A surface that mixes acidic and nonpolar side chains poses a chemical problem: a binder must cover the hydrocarbon without stranding the charges away from water. The site studied here, on an AsnC family transcriptional regulator from Roseobacteraceae, was such a surface, with glutamates set among alanines, leucines and a tyrosine. The binder was a nanobody. All structures and effects on binding described below were predicted by computation, and none was measured.

Target sequence: MTTCVFIQIRCKPGTTYRVAEEIALKEIHSELHSTSGEYDLLMKLYVPSGEDVGKYINDRLLDIPEIERTLTTLTFKAF

Starting nanobody: QVQLQESGGGLVQPGGSLRLSCAASGTDPGLLLAGWYRQAPGKERELVASIGITGRLKYAESVEGRFTISRDNVKNTLYLQMNSLKPEDTAMYYCRDLFRNSWGQGTQVTVSS

Predicted starting complex, target first:
């Protein structure tokens, strides 16, 4: 069973496209959108069964220094 | 709906050249982050080259200096120029829209003497 997770990502000014490219090259996203408001990107991804969700995400985003902040939303059920 | 169609594969002798094309449709905006992948028999699919939003290029070490990725934004077409081909380059080659996670059907490249 995979866990569907949404992550809002705030990037340093002027770096949103570079961050989006780095994320896409990691091949972890199901969807990736640019957004308005306090955050710059919204990513949907699926975390594989048996993985620590927090560790899985951190391991894949840690090396993108232009990321200033993330907000992770776990989901329980898709309707 | 994104549609990607590869062409240009074929049989070529070692040292030869091929130019692959990937025609994209249903992409608005066009191919912003796109790449070529390959899969040899019994191996996992691997990234060969990518081109990003600003034109940033990445190449696998095994093809650097021999392959050139490019994009024509007017024709919405991705290219891979493959020079100095080796038998190890034999694989099915796929075009991918990395943001949309879309794949083409593939074109076979065979390098044999």
């Amino acid at each position: 069973m995979t866990t569907c997770v949404f992550i809002q990502i705030r990037c340093k000014p002027g770096t949103t496209y570079r961050v989006a490219e780095e994320i896409a090259l990691k091949e972890i996203h199901s969807e990736l959108h640019s957004t308005s408001g306090e955050y710059d990107l919204l990513m949907k991804l699926y975390v594989p069964s048996g993985e620590d969700v927090g560790k899985y995400i951190n391991d894949r985003l840690l090396d993108i220094p232009e990321i200033e902040r993330t907000l992770t939303t776990l989901t329980f059920k898709a309707f | 709906q994104v549609q990607l169609q590869e062409s240009g594969g074929g049989l070529v002798q070692p040292g030869g050249s091929l130019r692959l094309s990937c025609a994209a449709s249903g992409t608005d905006p066009g191919l912003l982050l796109a790449g070529w992948y390959r899969q040899a028999p019994g191996k996992e699919r691997e990234l060969v080259a990518s081109i990003g939003i600003t034109g940033r290029l990445k190449y696998a070490e095994s093809v650097e200096g021999r392959f050139t990725i490019s994009r024509d934004n007017v024709k919405n077409t991705l290219y891979l120029q493959m020079n100095s081909l080796k038998p190890e380059d034999t694989a099915m080659y796929y075009c991918r829209d990395l943001f949309r996670n879309s794949w083409g059907q593939g074109t076979q490249v065979t390098v044999s003497s």

Numbering runs sequentially along each chain, not by an antibody scheme. Every substitution was in the nanobody, and each mutant was made from, and compared with, the running best.

## Mutant 1: positions 33 and 98

The substitutions p.Leu33Phe (CDR1) and p.Leu98Met (CDR3) replaced two interface leucines. Leu33 had rested against target Glu21, while Leu98 lay on target Ala24 and Leu25 and made a backbone hydrogen bond to target His29. The mutant scored above the starting design and became the running best.

Phe33 spanned target Glu21, Ala24 and Leu25, and Met98 kept the Leu25 and His29 contacts. Binder Arg96 gained a hydrogen bond to the target's Ala24 backbone, although binder Tyr37 and Arg56 lost polar contacts with target glutamates. Broader coverage of the helix by the ring may have helped, but neither substitution was tested alone.

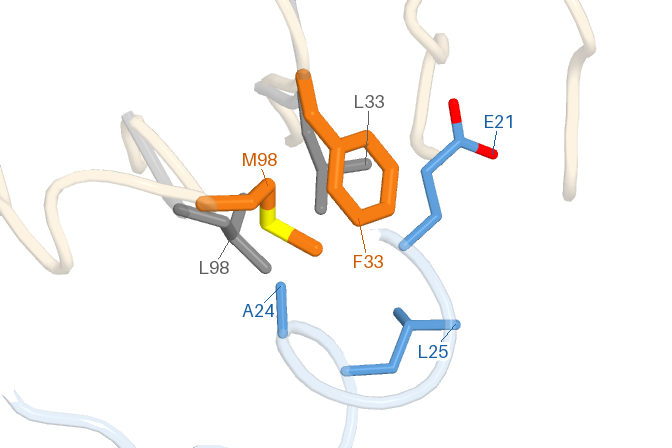
The substitutions p.Leu33Phe and p.Leu98Met beside target Glu21, Ala24 and Leu25, with old side chains gray, new ones orange and target residues blue. These views use one predicted model apiece and draw its polar contacts as dashes; only those that persist from model to model count as bonds in the text.

## Mutant 2: positions 33, 56 and 96

This mutant combined p.Phe33Leu, p.Arg56Leu (CDR2) and p.Arg96His (CDR3). Phe33 had covered the target helix, Arg56 had sat near the like charge of target Arg18, and Arg96 had bonded to the target's Ala24 backbone. It scored far below the running best, with no reliable placement on the target. Any relief of charge repulsion was presumably outweighed by the other changes.

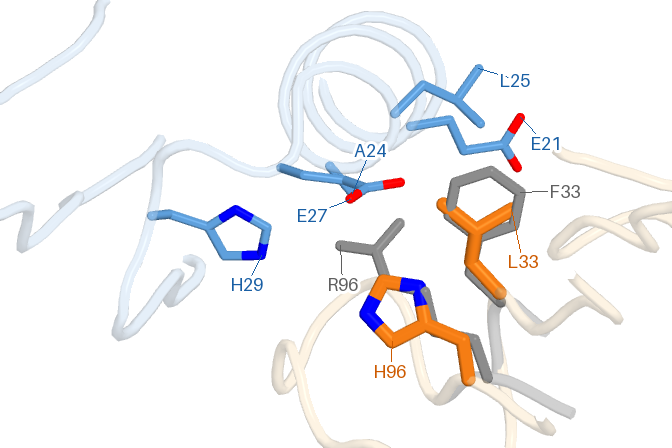
The substitutions p.Phe33Leu and p.Arg96His near target Glu21, Ala24, Leu25, Glu27 and His29.

## Mutant 3: positions 33 and 99

Here p.Phe33Leu was paired with p.Phe99Tyr in CDR3. Phe33 had lain along the helix, and Phe99 against target Ala20, Glu21, Ala24 and Leu32, with a backbone hydrogen bond to target His29. The pair scored far below the running best, and its binding mode was unresolved. A hydroxyl may have been costly in such nonpolar surroundings, though the smaller residue at 33 could also have contributed.

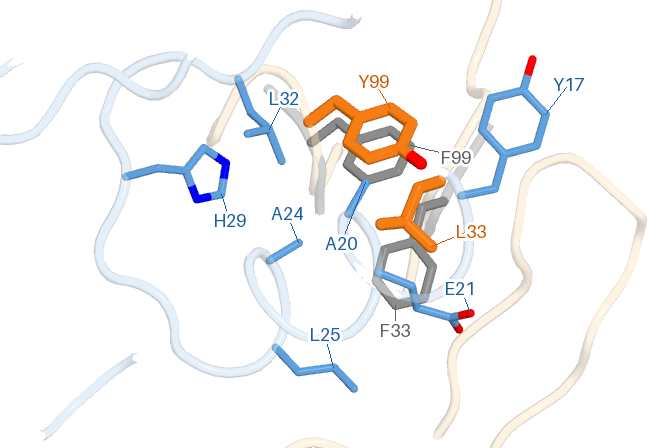
The substitutions p.Phe33Leu and p.Phe99Tyr among target Ala20, Glu21, Ala24, Leu25 and Leu32.

## Mutant 4: positions 96 and 99

With p.Arg96Pro and p.Phe99Tyr, the arginine bonded to target Ala24 and the ring reaching target Leu32 were both replaced. Scoring far below the running best, this mutant also lacked a dependable orientation. Proline cannot donate a hydrogen bond and may have distorted the base of CDR3, so tyrosine's share remained uncertain.

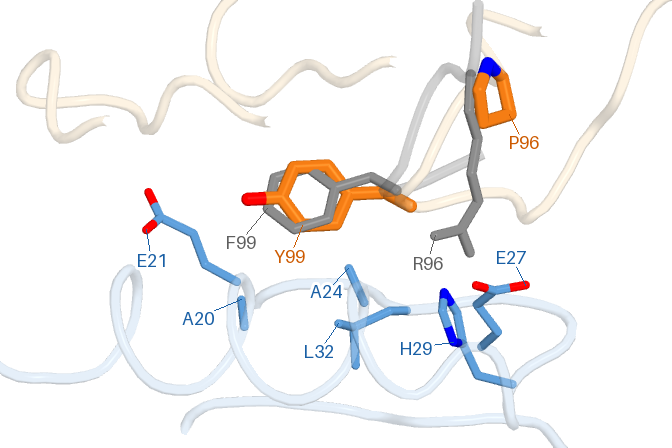
The substitutions p.Arg96Pro and p.Phe99Tyr near target Ala20, Ala24, Glu27 and Leu32.

## Mutant 5: position 53

The substitution p.Ile53Val shortened a CDR2 residue that touched target Tyr17 and made a backbone hydrogen bond to target Glu21. It scored above the running best and was carried forward. Valine preserved both interactions, while binder Phe99 lost touch with target Leu32. The contacts did not explain the gain.

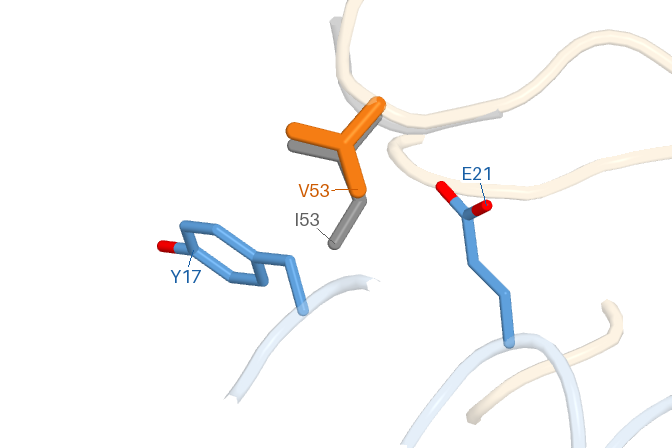
The substitution p.Ile53Val beside target Tyr17 and Glu21.

## Mutant 6: position 54

In CDR2, p.Thr54Ser removed a methyl group from a residue without persistent target contacts. The mutant scored level with the running best and was not retained. Serine likewise stayed clear of the target, which probably explained the indifference.

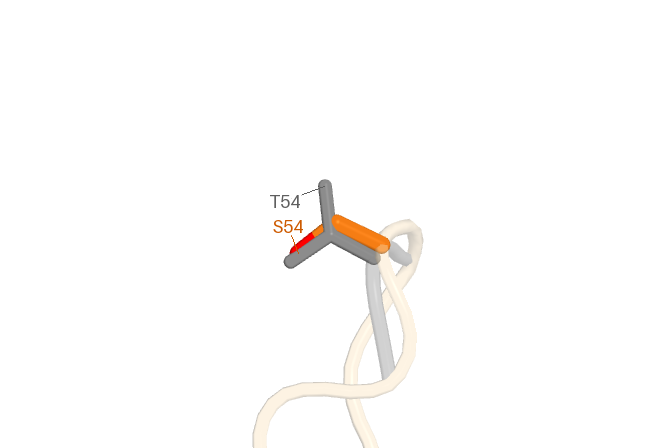
The substitution p.Thr54Ser, with no target residue close enough to draw.

## Mutant 7: positions 32 and 58

The substitutions p.Leu32Ile (CDR1) and p.Lys58Arg (CDR2) altered a leucine with no lasting target contact and a lysine that grazed target Leu25. Together they scored about the same as the running best, which stood. Arg58 formed a salt bridge with target Glu21 and leaned on target Leu25, while Ile32 made no stable contact. Either the new interactions were worth little or isoleucine offset them.

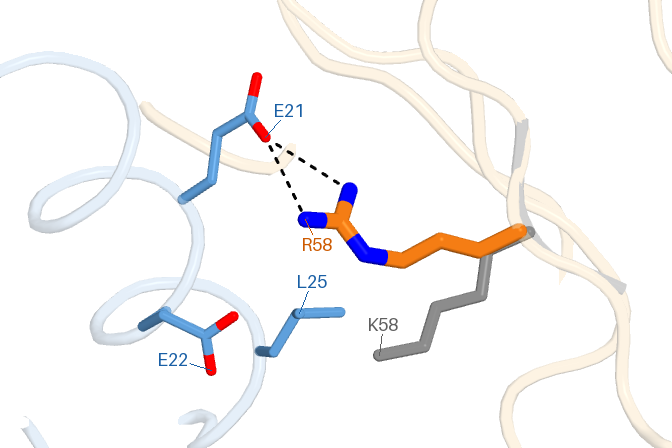
The substitution p.Lys58Arg near target Glu21, Glu22 and Leu25.

## Mutant 8: positions 54, 58 and 96

This mutant joined p.Thr54Ser, p.Lys58Arg and p.Arg96Lys. Thr54 had stood clear of the target, Lys58 had brushed its Leu25, and Arg96 had bonded to its Ala24 backbone. The combination scored above the running best and replaced it.

Arg58 paired with target Glu22 and lay against Leu25, Lys96 took over from binder Arg45 in a salt bridge with target Glu27, and Ser54 just reached target Glu21. Since serine alone had been neutral, the two basic residues were the likelier source of the gain.

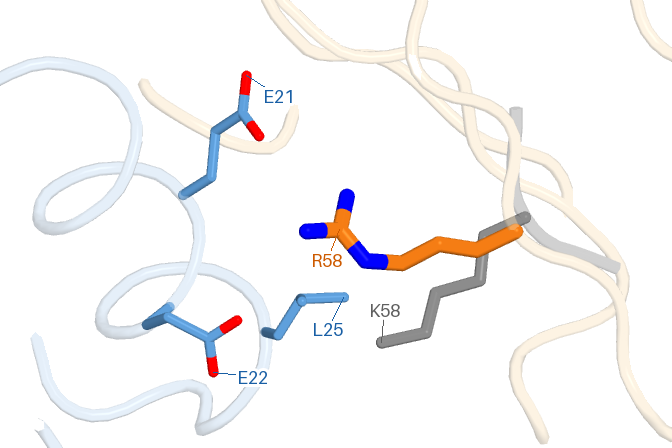
The substitution p.Lys58Arg beside target Glu21, Glu22 and Leu25.

## Mutant 9: positions 52 and 54

Two small CDR2 residues, each skimming target Glu21, were changed by p.Gly52Pro and p.Ser54Leu. The result scored below the running best. Both new residues met Glu21 only faintly, as Leu54 did target Tyr17. The added bulk bought little contact, and proline may have strained the loop.

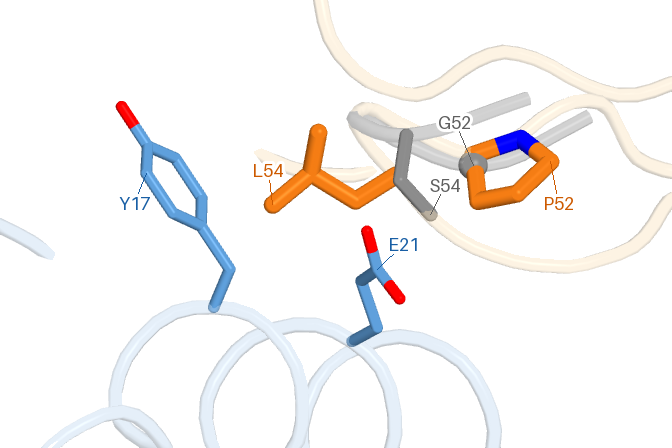
The substitutions p.Gly52Pro and p.Ser54Leu near target Tyr17 and Glu21.

## Mutant 10: positions 33 and 96

The reversions p.Phe33Leu and p.Lys96Arg replaced the ring on the target helix and the lysine paired with target Glu27. This mutant scored far below the running best. Leu33 reached only target Glu21, and Arg96 returned to the target's Ala24 backbone. Reduced nonpolar coverage and the lost salt bridge probably outweighed a new contact between binder Tyr37 and target Glu27.

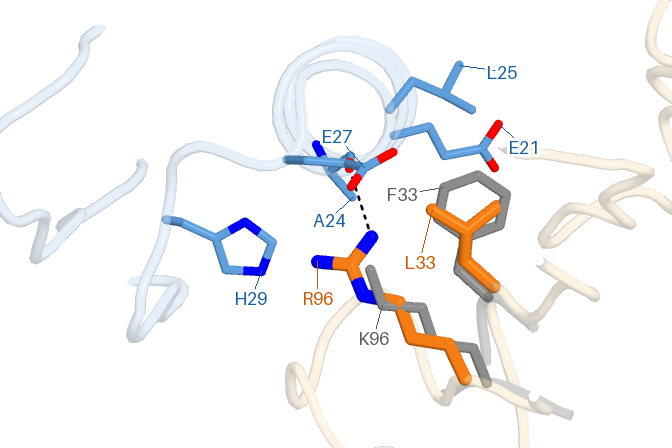
The substitutions p.Phe33Leu and p.Lys96Arg near target Glu21, Ala24, Leu25 and Glu27.

## Mutant 11: positions 58, 96 and 98

Next came p.Arg58Lys, p.Lys96Arg and p.Met98Ile. Arg58 and Lys96 had paired with target Glu22 and Glu27 respectively, Arg58 and Met98 had touched target Leu25, and Met98 had bonded to target His29. The three together scored far below the running best.

Both positions still formed salt bridges, but Lys58 left Leu25, and Ile98, though touching target Ala24 and Leu25, lost the backbone hydrogen bond. Charge pairing alone therefore seemed insufficient, and branching close to the backbone may have disturbed CDR3.

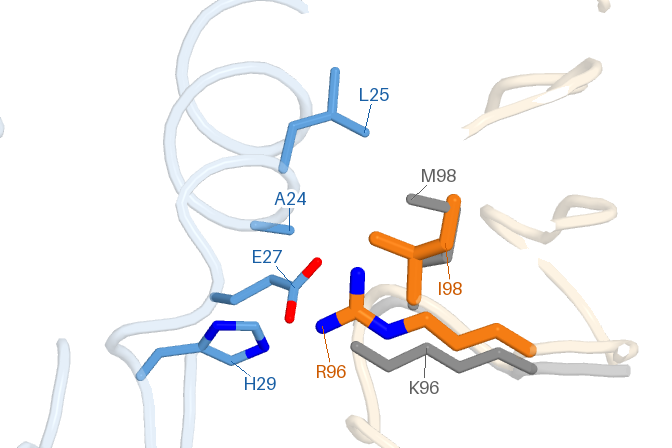
The substitutions p.Lys96Arg and p.Met98Ile near target Ala24, Leu25, Glu27 and His29.

## Mutant 12: positions 33, 50 and 54

Charges were introduced by p.Phe33Glu, p.Ser50Arg (CDR2) and p.Ser54Arg. Phe33 had covered the helix, Ser50 had made no regular contact, and Ser54 had grazed target Glu21. The mutant scored far below the running best and could not be placed with confidence. A carboxylate facing target Glu21 and Leu25 was plausibly unfavorable, and the arginines may have crowded the interface.

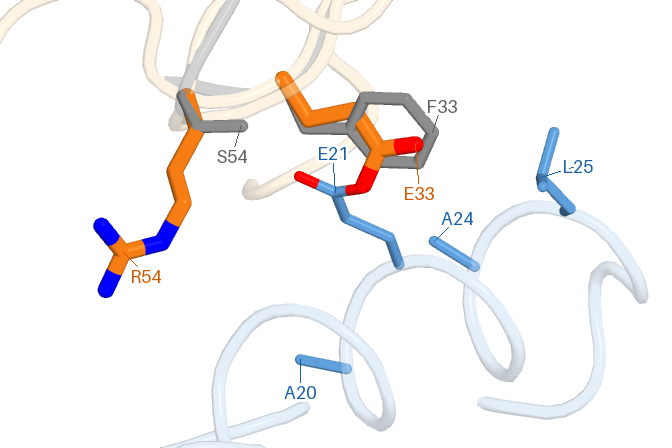
The substitutions p.Phe33Glu and p.Ser54Arg laid onto the earlier design's pose, near target Ala20, Glu21, Ala24 and Leu25.

## Mutant 13: positions 33, 52 and 58

The set p.Phe33Arg, p.Gly52His and p.Arg58Leu replaced the ring on the helix, the glycine beside target Glu21 and the partner of target Glu22. It too scored far below the running best, without a trustworthy bound arrangement. Leucine could not form the salt bridge, and a positive charge was perhaps a poor replacement for the ring, even on an acidic surface.

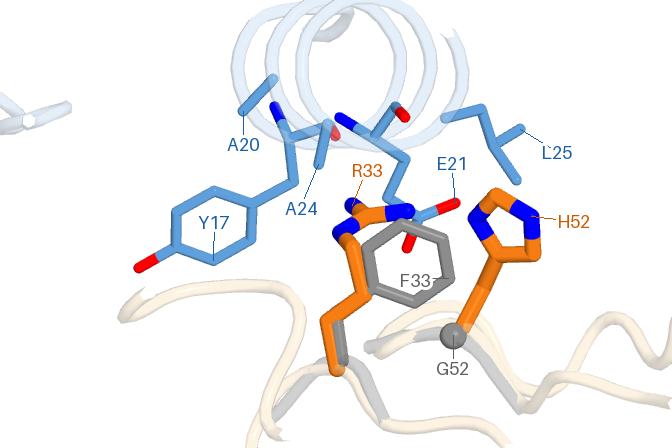
The substitutions p.Phe33Arg and p.Gly52His laid onto the earlier design's pose, near target Tyr17, Glu21, Ala24 and Leu25.

## Mutant 14: positions 33, 53 and 99

Here p.Phe33Glu, p.Val53Met and p.Phe99Tyr changed both rings that lay on target Glu21 and Ala24, along with the valine against target Tyr17. The mutant scored far below the running best, and no convincing complex emerged. Added polarity over the nonpolar patch was a likely cause, though the individual effects were inseparable.

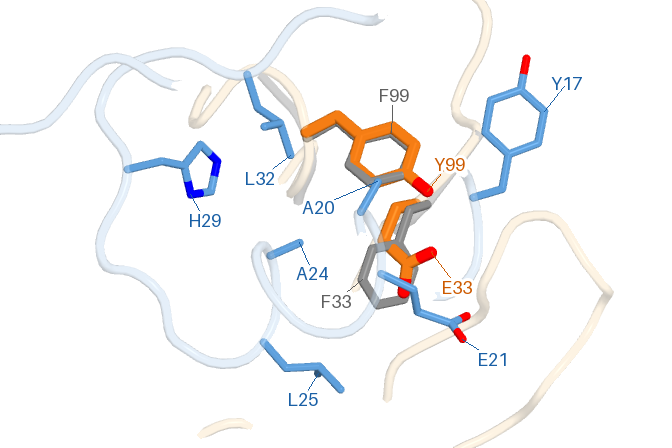
The substitutions p.Phe33Glu and p.Phe99Tyr among target Ala20, Glu21, Ala24, Leu25 and Leu32.

## Mutant 15: position 32

Tested alone, p.Leu32Ile changed a binder residue that had no sustained target contact. It scored below the running best. Ile32 also stayed off the target, and binder Val53 gained packing against target Glu21, so the contacts left the decline unexplained. A similar cost might have masked a benefit of Arg58 in mutant 7.

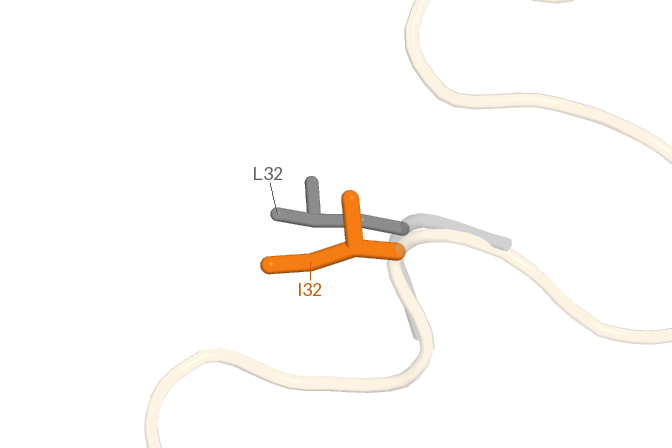
The substitution p.Leu32Ile, with no target residue within drawing range.

## Mutant 16: position 52

The substitution p.Gly52Asn added a side chain where glycine had only brushed target Glu21. The mutant scored below the running best. Asn52 packed against Glu21 and hydrogen-bonded to it, but binder Arg58 lost both target Glu22 and Leu25. The new bond apparently came at the expense of more valuable contacts.

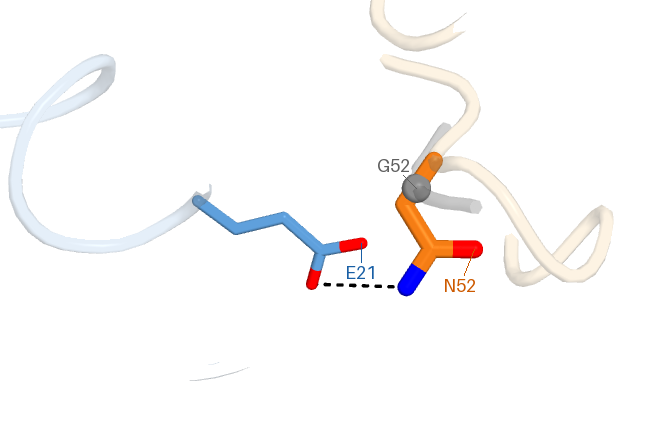
The substitution p.Gly52Asn beside target Glu21.

## The resulting design

The best design overall was mutant 8, which carried p.Leu33Phe, p.Ile53Val, p.Thr54Ser, p.Lys58Arg, p.Arg96Lys and p.Leu98Met. It scored far above the starting design, and its interface was predicted with moderate confidence.

Final nanobody: QVQLQESGGGLVQPGGSLRLSCAASGTDPGLLFAGWYRQAPGKERELVASIGVSGRLRYAESVEGRFTISRDNVKNTLYLQMNSLKPEDTAMYYCKDMFRNSWGQGTQVTVSS

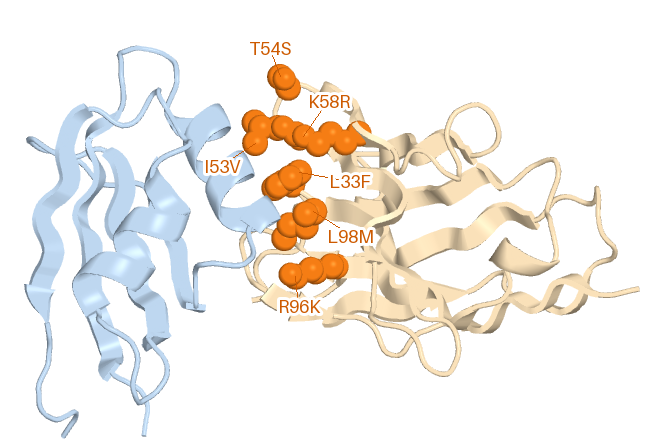
The whole final complex, with the target pale blue, the binder pale orange and side chains that differ from the start as orange spheres.

The predictions favored a nonpolar center flanked by positive charges. In the center, binder Phe33 and Phe99 covered target Ala20, Glu21, Ala24, Leu25 and Leu32 between them, the unbranched Met98 lay on Leu25, and the small Val53 met Tyr17. Hydrogen bonds involving backbone atoms tied binder Met98, Phe99 and Asn101 to target His29, and Val53 to target Glu21. On the flanks, binder Arg58 paired with target Glu22 while resting on Leu25, and Lys96 paired with target Glu27.

The predictions also favored keeping glycine at binder position 52 and leucine at 32. They argued against leucine or a charge at 33, tyrosine at 99 and replacing Lys96, although each of these was tested only alongside other substitutions.